# Nanobody edits against a DUF3846 domain protein

The target is a DUF3846 domain-containing protein from Microbacterium sp. ASV81.

Target sequence: MGQMVRCIVIPRDGNGTPRIQELDGIRDFQKVTGGWLEPIDLPALAVTIWVNEASERDRSRFNSRATALWWFYSTRMHRQRFILGDVVLTGDDNGEVGAEVPDDIIQGMLTPHEFVIQVSLEGDELWRNTPVCFDNIFDAIQWCMLVASTVRPGPGFRITSTV

Starting nanobody, numbered sequentially: QVQLQESGGGLVQAGGSLRLSCAASGRTDGTFIMGWFRQAPGTEREFVAAIFWDSGRAYYADSVKGRFTISIDKAKNTVYLQMNSLKPEDTAVYYCAALAASSSGPLETYWGQGTQVTVSS

Folding the sequences together gives this model.
């Protein structure tokens, strides 16, 4: 079996930098998350978030970036659950741990970018820039969630990056 | 259940300053982001500024950069908007917003009732 899998670790600490890390299977994932693993699939990104299964016990370990990523890209699941602790992000392989995170995800999440939020108005195919730019995807996602929860099924939001 | 209460609005001359406060009460399992939005009559609500609870990073709409400063006091569960060099175009109702996680309900954005800011020329 493959030895090392290229993953992204998203720390619970909001000032901790998400990073690429080579991890060797389930045991290394468990060391990062601090316990038994639960997979959360994000098909829109072709990735899986690996989290501590018992994550509801300690609210002080709230992982805002991982939770926002999950809720923003999980269109079918608006649960009351949130993610606690450090997490591992891998490629999507039906809950298996052997898929490496896709290169475009690495570029989008870890390479310095200017992220622009675009809005599409009801009945209009044009996407318009909002006046807000972000220097990382996680801040952009949370801002979108802040604004989107107040808008009926009207405007869509998407996050684009400039070169 | 989280409730947000704005204060500090009022009438001020162009070039003046105001400081808005937004006090949060109630309990959350985690706060993502808090911010300020504004709405003038006949317009859509527009983003002004946001601050990320965990990191303290702040972002501003281009129209207010360099003039407005957002900050938080975690001990008081309060977010502030310092507005300097005010212009008549800043006249609006200012709304505080917070995105927070709750174990007892779905993800929600909580809004205050709004506070009027009027900048006379």
């Amino acid at each position: 079996m493959g030895q090392m899998v290229r993953c992204i670790v998203i720390p619970r600490d909001g000032n901790g930098t998400p990073r690429i890390q080579e991890l060797d299977g389930i045991r290394d994932f468990q060391k990062v998350t601090g316990g038994w693993l639960e997979p959360i699939d994000l098909p829109a990104l072709a990735v899986t978030i690996w989290v501590n299964e018992a994550s509801e016990r300690d609210r002080s370990r709230f992982n805002s970036r991982a939770t926002a990523l999950w809720w923003f890209y999980s269109t079918r699941m608006h649960r009351q659950r949130f993610i606690l602790g450090d997490v591992v992000l891998t490629g999507d392989d039906n809950g298996e741990v052997g898929a490496e995170v896709p290169d475009d995800i690495i570029q989008g999440m870890l390479t310095p970018h200017e992220f622009v939020i675009q809005v599409s108005l009801e009945g209009d195919e044009l996407w318009r820039n909002t006046p807000v730019c972000f220097d990382n995807i996680f801040d952009a996602i949370q801002w979108c969630m802040l604004v989107a929860s107040t808008v009926r099924p009207g405007p869509g939001f998407r996050i684009t990056s400039t070169v | 259940q989280v409730q947000l209460q704005e204060s500090g609005g009022g009438l001020v001359q162009a070039g003046g300053s105001l400081r808005l406060s937004c006090a949060a009460s109630g309990r959350t399992d985690g706060t993502f982001i808090m911010g300020w939005f504004r709405q003038a009559p006949g317009t859509e609500r527009e983003f002004v500024a946001a601050i990320f609870w965990d990191s303290g990073r702040a972002y501003y709409a281009d129209s207010v950069k360099g003039r407005f400063t957002i900050s938080i006091d975690k001990a008081k569960n309060t977010v502030y908007l310092q507005m300097n060099s005010l212009k008549p175009e800043d006249t609006a109702v200012y709304y505080c917003a917070a995105l927070a996680a709750s174990s007892s309900g779905p993800l929600e954005t909580y809004w205050g009732q709004g506070t009027q800011v009027t900048v006379s020329s």

All structures and binding effects here are computed predictions, not experimental measurements.

## CDR3 and the edges of the interface

The first design is G30A/P106L/T109N. Binder Gly30 and Pro106 only graze the target's Phe62 and Gln80, respectively, while Thr109 hydrogen-bonds to its Ser149 and Leu146 backbone. Predicted affinity is about unchanged, so the starting nanobody remains the parent sequence. Leu106 now rests against target Gln80, but Asn109 loses the hydrogen bonds, and these effects may cancel.

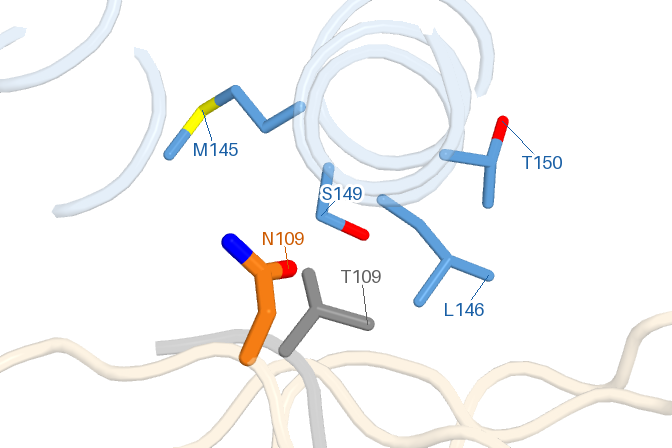
T109N beside target Leu146 and Ser149, with the old side chain gray, the new one orange and target residues blue. Only one of the repeated predictions is pictured each time, with dashes for its possible hydrogen bonds; the description keeps to bonds found in a majority of the models.

R57I/L99I/T109G replaces Thr109 along with Arg57, which forms a salt bridge with target Asp139, and Leu99, which lies against target Met145 and Leu146. This is a far poorer predicted binder and is dropped. Ile99 keeps the same neighbors, but the salt bridge and Thr109's hydrogen bonds disappear, and the nanobody shifts. Losing polar anchors is a plausible cause, though no edit is isolated.

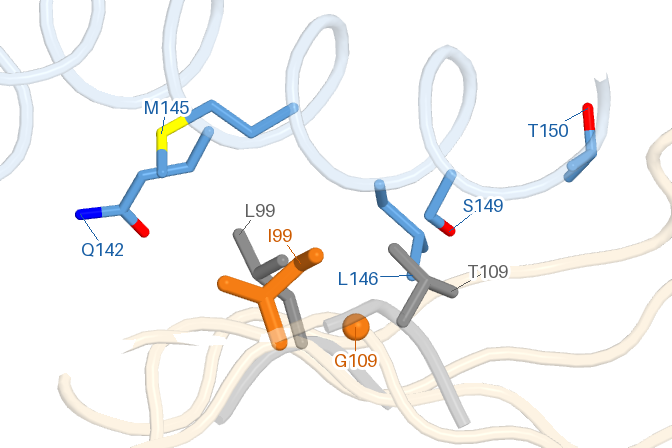
L99I and T109G near target Met145, Leu146 and Ser149.

D29S removes a carboxylate that pairs with the target's Arg59 and touches its Phe82. Predicted affinity holds roughly steady, and the parent sequence stays. Ser29 still contacts Arg59, which gains hydrogen bonds to the binder's CDR3 backbone, so this salt bridge seems replaceable.

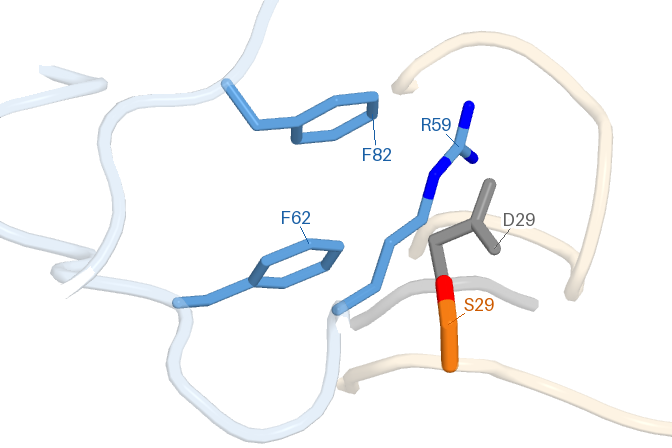
D29S with target Arg59, Phe62 and Phe82.

## CDR2 position 54 and the CDR3 loop

T31I/D54E alters residues at the fringe: Thr31 brushes target Phe62, and Asp54 sits loosely by target Arg12, Gly14, Asn15 and Ser64. Predicted affinity rises, making this the parent sequence. Ile31 has no consistent contact. Glu54 forms a salt bridge with the target's Arg12 and hydrogen-bonds to its Gly14 backbone, despite the like charge of nearby Asp13. The extra methylene probably brings the carboxylate within reach, although I31's share is untested.

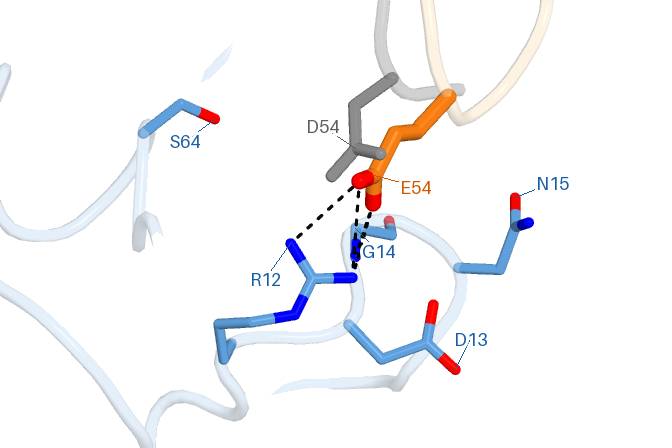
D54E beside target Arg12, Asp13, Gly14 and Asn15.

E54F puts an aromatic ring in place of that glutamate and its links to target Arg12 and Gly14. Predicted affinity falls sharply, so Glu54 stays. Phe54 leans on target Ser64, but its side chain cannot form conventional hydrogen bonds, a likely handicap in these polar surroundings.

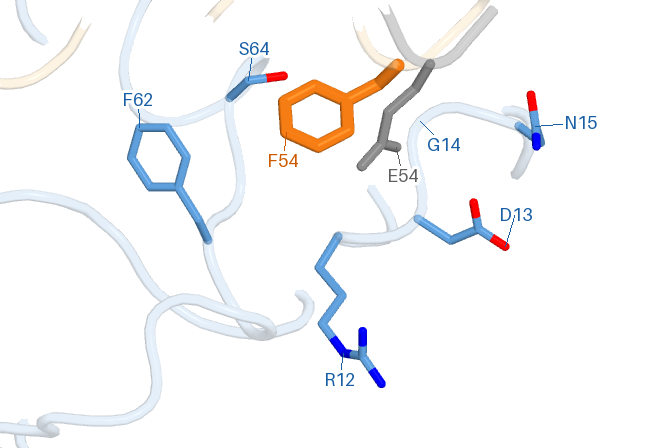
E54F with target Arg12, Gly14 and Ser64.

E54W/L107W changes the same glutamate plus Leu107, which touches target Met145 and hydrogen-bonds through its backbone to target Arg79. The result, a much poorer predicted binder, is discarded. Trp54 meets target Gly14 without polar bonds, while Trp107 contacts Trp71 and Met145 but loses Arg79. Losing Glu54's bonds could explain the drop, leaving Trp107's effect uncertain.

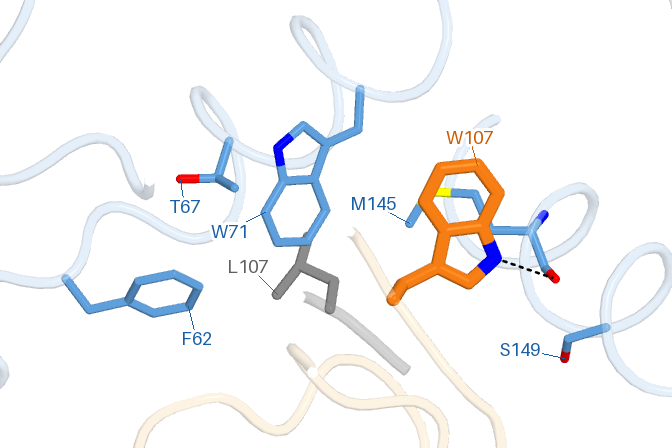
L107W near target Trp71 and Met145.

A98N enlarges a residue that only skims target Leu146. Predicted affinity falls, and Ala98 is retained. Asn98 is just as remote, so its own contacts explain little. Binder Glu54 loses its hydrogen bond to target Gly14, suggesting an indirect effect.

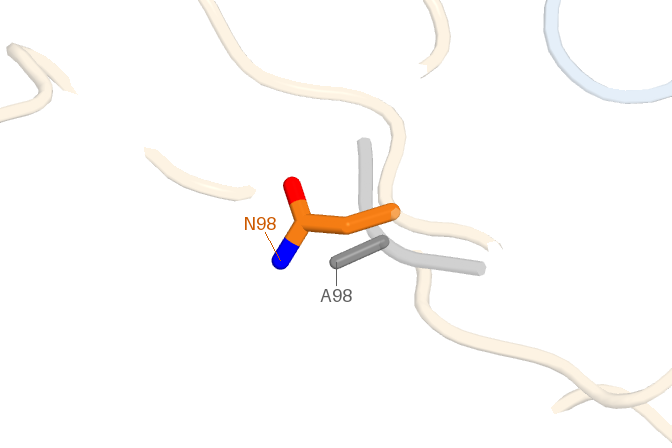
A98N, with no target residue close enough to draw.

E54Y/L99N/P106R replaces Glu54 at target Arg12 and Gly14, Leu99 at Met145 and Leu146, and Pro106, now against Arg79. This design is a better predicted binder and becomes the parent sequence. The nanobody shifts, and Tyr54 lies against the target's Gly14, Arg65 and Gln142 while hydrogen-bonding to its Asp139. Asn99 hydrogen-bonds to target Ser149 and the Leu146 backbone, whereas Arg106 hardly engages. Tyrosine's hydroxyl may supply what phenylalanine lacked, but the three edits share the credit.

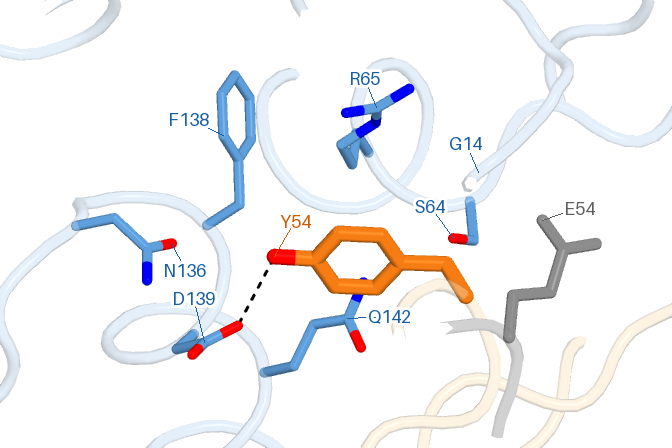
E54Y among target Gly14, Arg65, Asp139 and Gln142.

Y54D/S102T/R106P exchanges Tyr54, with its bond to target Asp139, and two loosely engaged residues: Ser102 near target Arg59 and Phe82, and Arg106 near Trp71 and Gln80. Predicted affinity falls steeply, and the edits are not kept. None of the new residues makes firm contact, and the pose moves again. The pattern suggests that position 54 needs both reach and a polar tip.

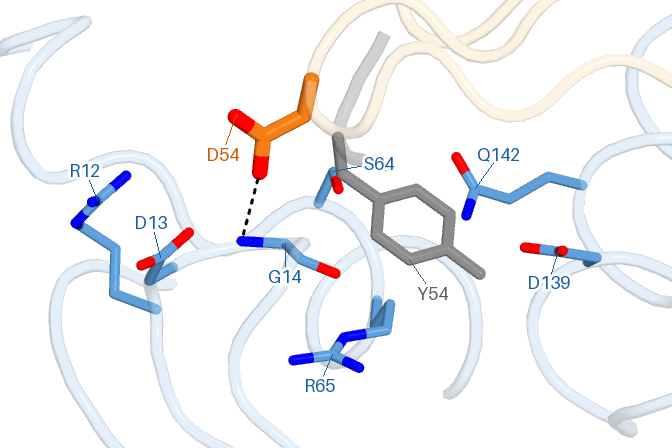
Y54D with target Arg12, Gly14, Arg65 and Asp139.

## Around target Asp139 and Arg59

S55Y puts a large ring where the serine has no lasting target contact. It is a far poorer predicted binder, so Ser55 stays. Tyr55 does reach target Gly14 and hydrogen-bond to Asp139. However, binder Tyr54 loses Gly14, and binder Phe52 loses target Phe134 and Trp143. The added ring probably displaces more useful contacts than it makes.

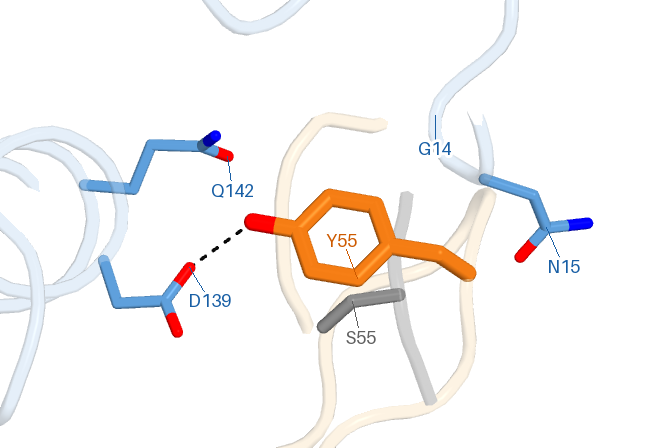
S55Y near target Gly14, Asp139 and Gln142.

R27Y/R57Y removes two positive charges: Arg27 sits near the like-charged target Arg59, and Arg57 pairs with target Asp139. Predicted affinity falls a long way, and the parent sequence stands. The model cannot place this nanobody reliably, so no new contacts can be described. Both designs lacking Arg57 fare badly, which implicates its salt bridge, though each carries other edits.

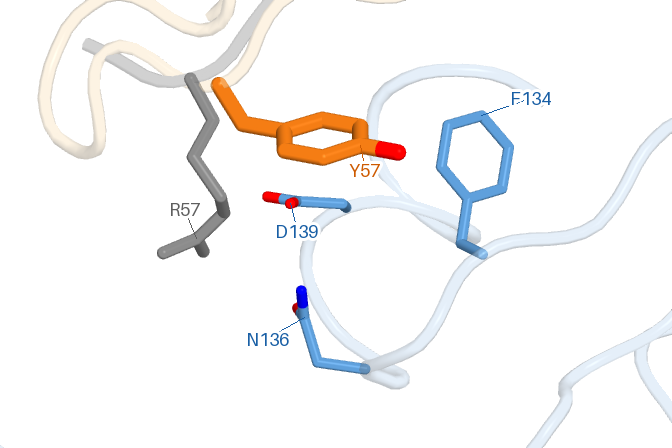
R57Y with target Phe134, Asn136 and Asp139.

G30L adds a side chain where glycine lies just within reach of target Arg59 and Phe62. Predicted affinity rises, and this becomes the parent sequence. Leu30 nestles against the target's Arg59, Phe62 and Phe82, while binder Asp29 gives up its salt bridge. Leucine likely covers a largely hydrophobic patch that glycine, and the alanine tried earlier, are too small to fill.

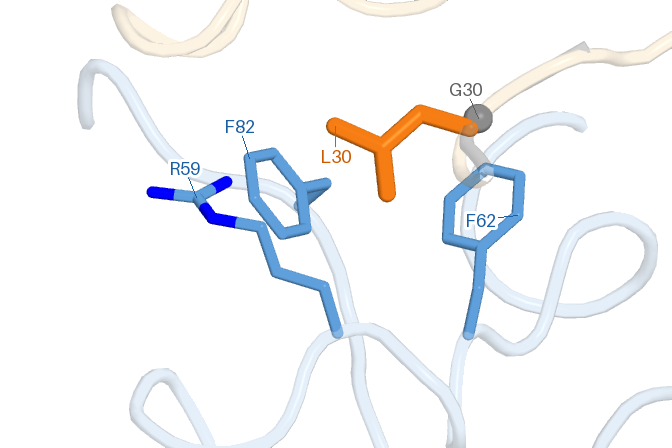
G30L against target Arg59, Phe62 and Phe82.

## Phe52 and CDR3 along the target helices

In F52H/G105I/T109I, the outgoing Phe52 contacts target Phe134, Asp139, Gln142 and Trp143. Gly105 hovers near target Trp71 and Gln80 through Phe82, and Thr109 hydrogen-bonds to target Ser149. The design is a much poorer predicted binder and is set aside. Both isoleucines add packing, and His52 hydrogen-bonds to Asp139 and Gln142. Yet His52 leaves the target's aromatic rings, binder Tyr54 loses its Asp139 bond, and Ile109 cannot bond to Ser149. Any of these losses could contribute.

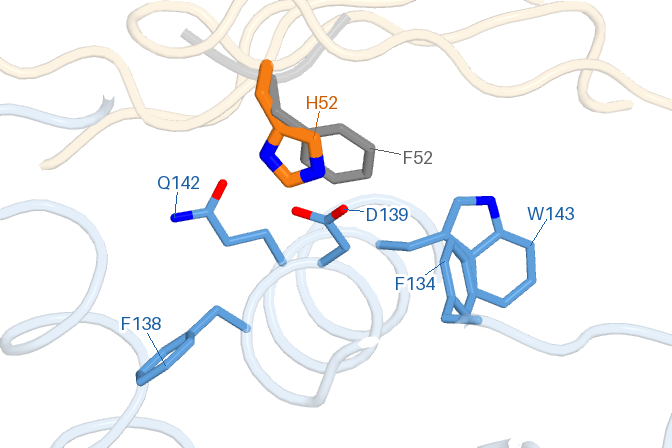
F52H with target Phe134, Asp139, Gln142 and Trp143.

N99H replaces an asparagine that now touches target Leu146 and hydrogen-bonds to the Met145 backbone. Predicted affinity falls heavily, so Asn99 remains. His99 sits against both residues without that bond, and binder Phe52 loses target Phe134 and Trp143. Since leucine also lacked the bond, the ring's shape may be part of the problem.

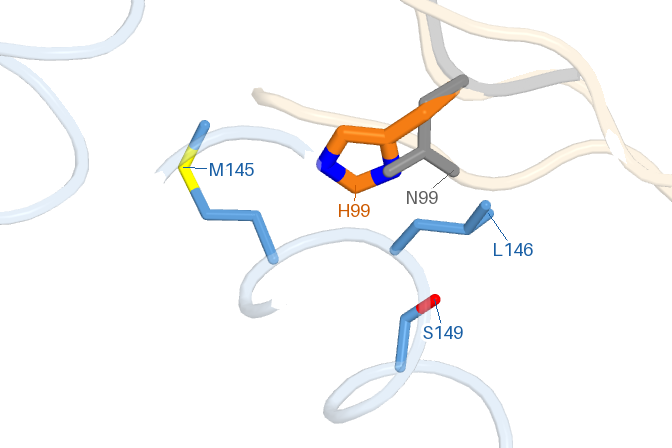
N99H beside target Met145, Leu146 and Ser149.

S103L/G105I/T109N changes Ser103, loosely near target Arg59 and Phe82, Gly105 beside the target's Gln80 loop, and Thr109, bonded to target Ser149. This poorer predicted binder is not carried forward. Leu103 scarcely makes contact, Ile105 touches target Trp71 and Arg79 through Phe82, and Asn109 bonds to the Leu146 backbone instead of Ser149. The contacts do not explain the decline, though replacing glycine might strain CDR3.

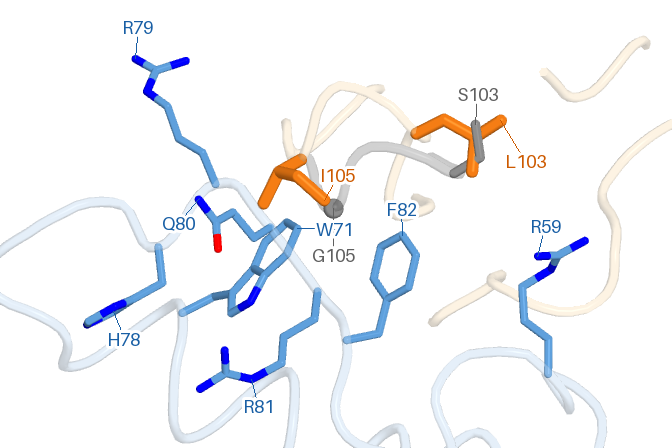
G105I and S103L near target Trp71, Gln80, Arg81 and Phe82.

F52K substitutes a charged chain for the ring lying against target Phe134, Asp139, Gln142 and Trp143. Predicted affinity falls greatly, and Phe52 is kept. Lys52 forms a salt bridge with Asp139 but abandons the aromatic contacts, and binder Tyr54 again loses its Asp139 bond. As with histidine, polar bonding appears to be a poor trade for hydrophobic packing here.

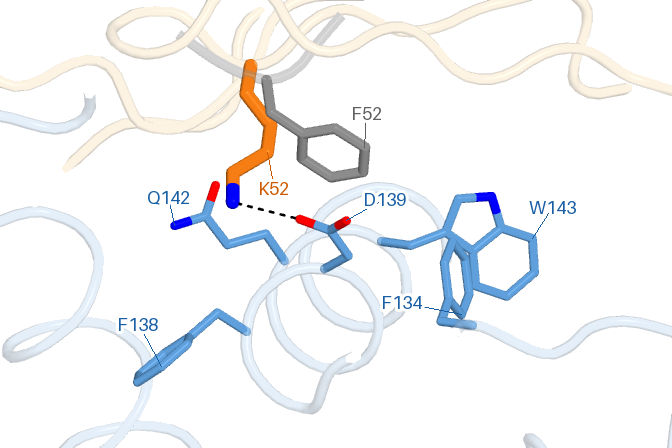
F52K with target Phe134, Asp139 and Trp143.

## What this target wants from a binder

The best design carries G30L/T31I/D54Y/L99N/P106R. It is a far better predicted binder than the starting nanobody, and its interface is modelled with confidence.

Final sequence: QVQLQESGGGLVQAGGSLRLSCAASGRTDLIFIMGWFRQAPGTEREFVAAIFWYSGRAYYADSVKGRFTISIDKAKNTVYLQMNSLKPEDTAVYYCAANAASSSGRLETYWGQGTQVTVSS

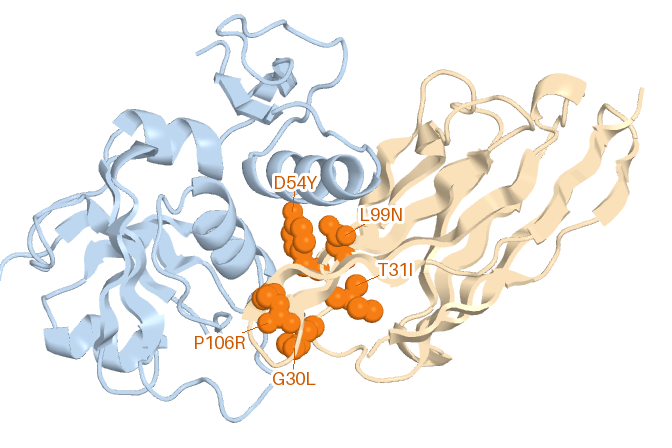
The final complex, with the target pale blue, the binder pale orange and side chains that differ from the start as orange spheres.

The predictions favor hydrophobic cover on the target's aromatic patches: binder Leu30 against Phe62 and Phe82, and binder Phe52 against Phe134 and Trp143. Binder Phe32 spans the target's Trp71 and Gln142 helices, while framework Phe37, Phe47 and Trp111 cover target Trp143, Leu146 and Thr150, though these four were never edited.

Around that core, the models prefer well-placed polar groups. Binder position 54 suits a long side chain with a polar tip, either glutamate reaching target Arg12 or, in the best design, tyrosine reaching Asp139. Arg57 appears worth keeping for its salt bridge to Asp139. Asn99 and Thr109 hydrogen-bond to the target helix at Met145 and Ser149. There is little evidence that Ile31 or Arg106 contributes.

The predictions argue against lysine and probably histidine at binder position 52, phenylalanine at 54, tyrosine at 55, asparagine at 98 and histidine at 99. A new hydrogen bond or salt bridge is unlikely to pay when it costs the contacts of Phe52 or Tyr54.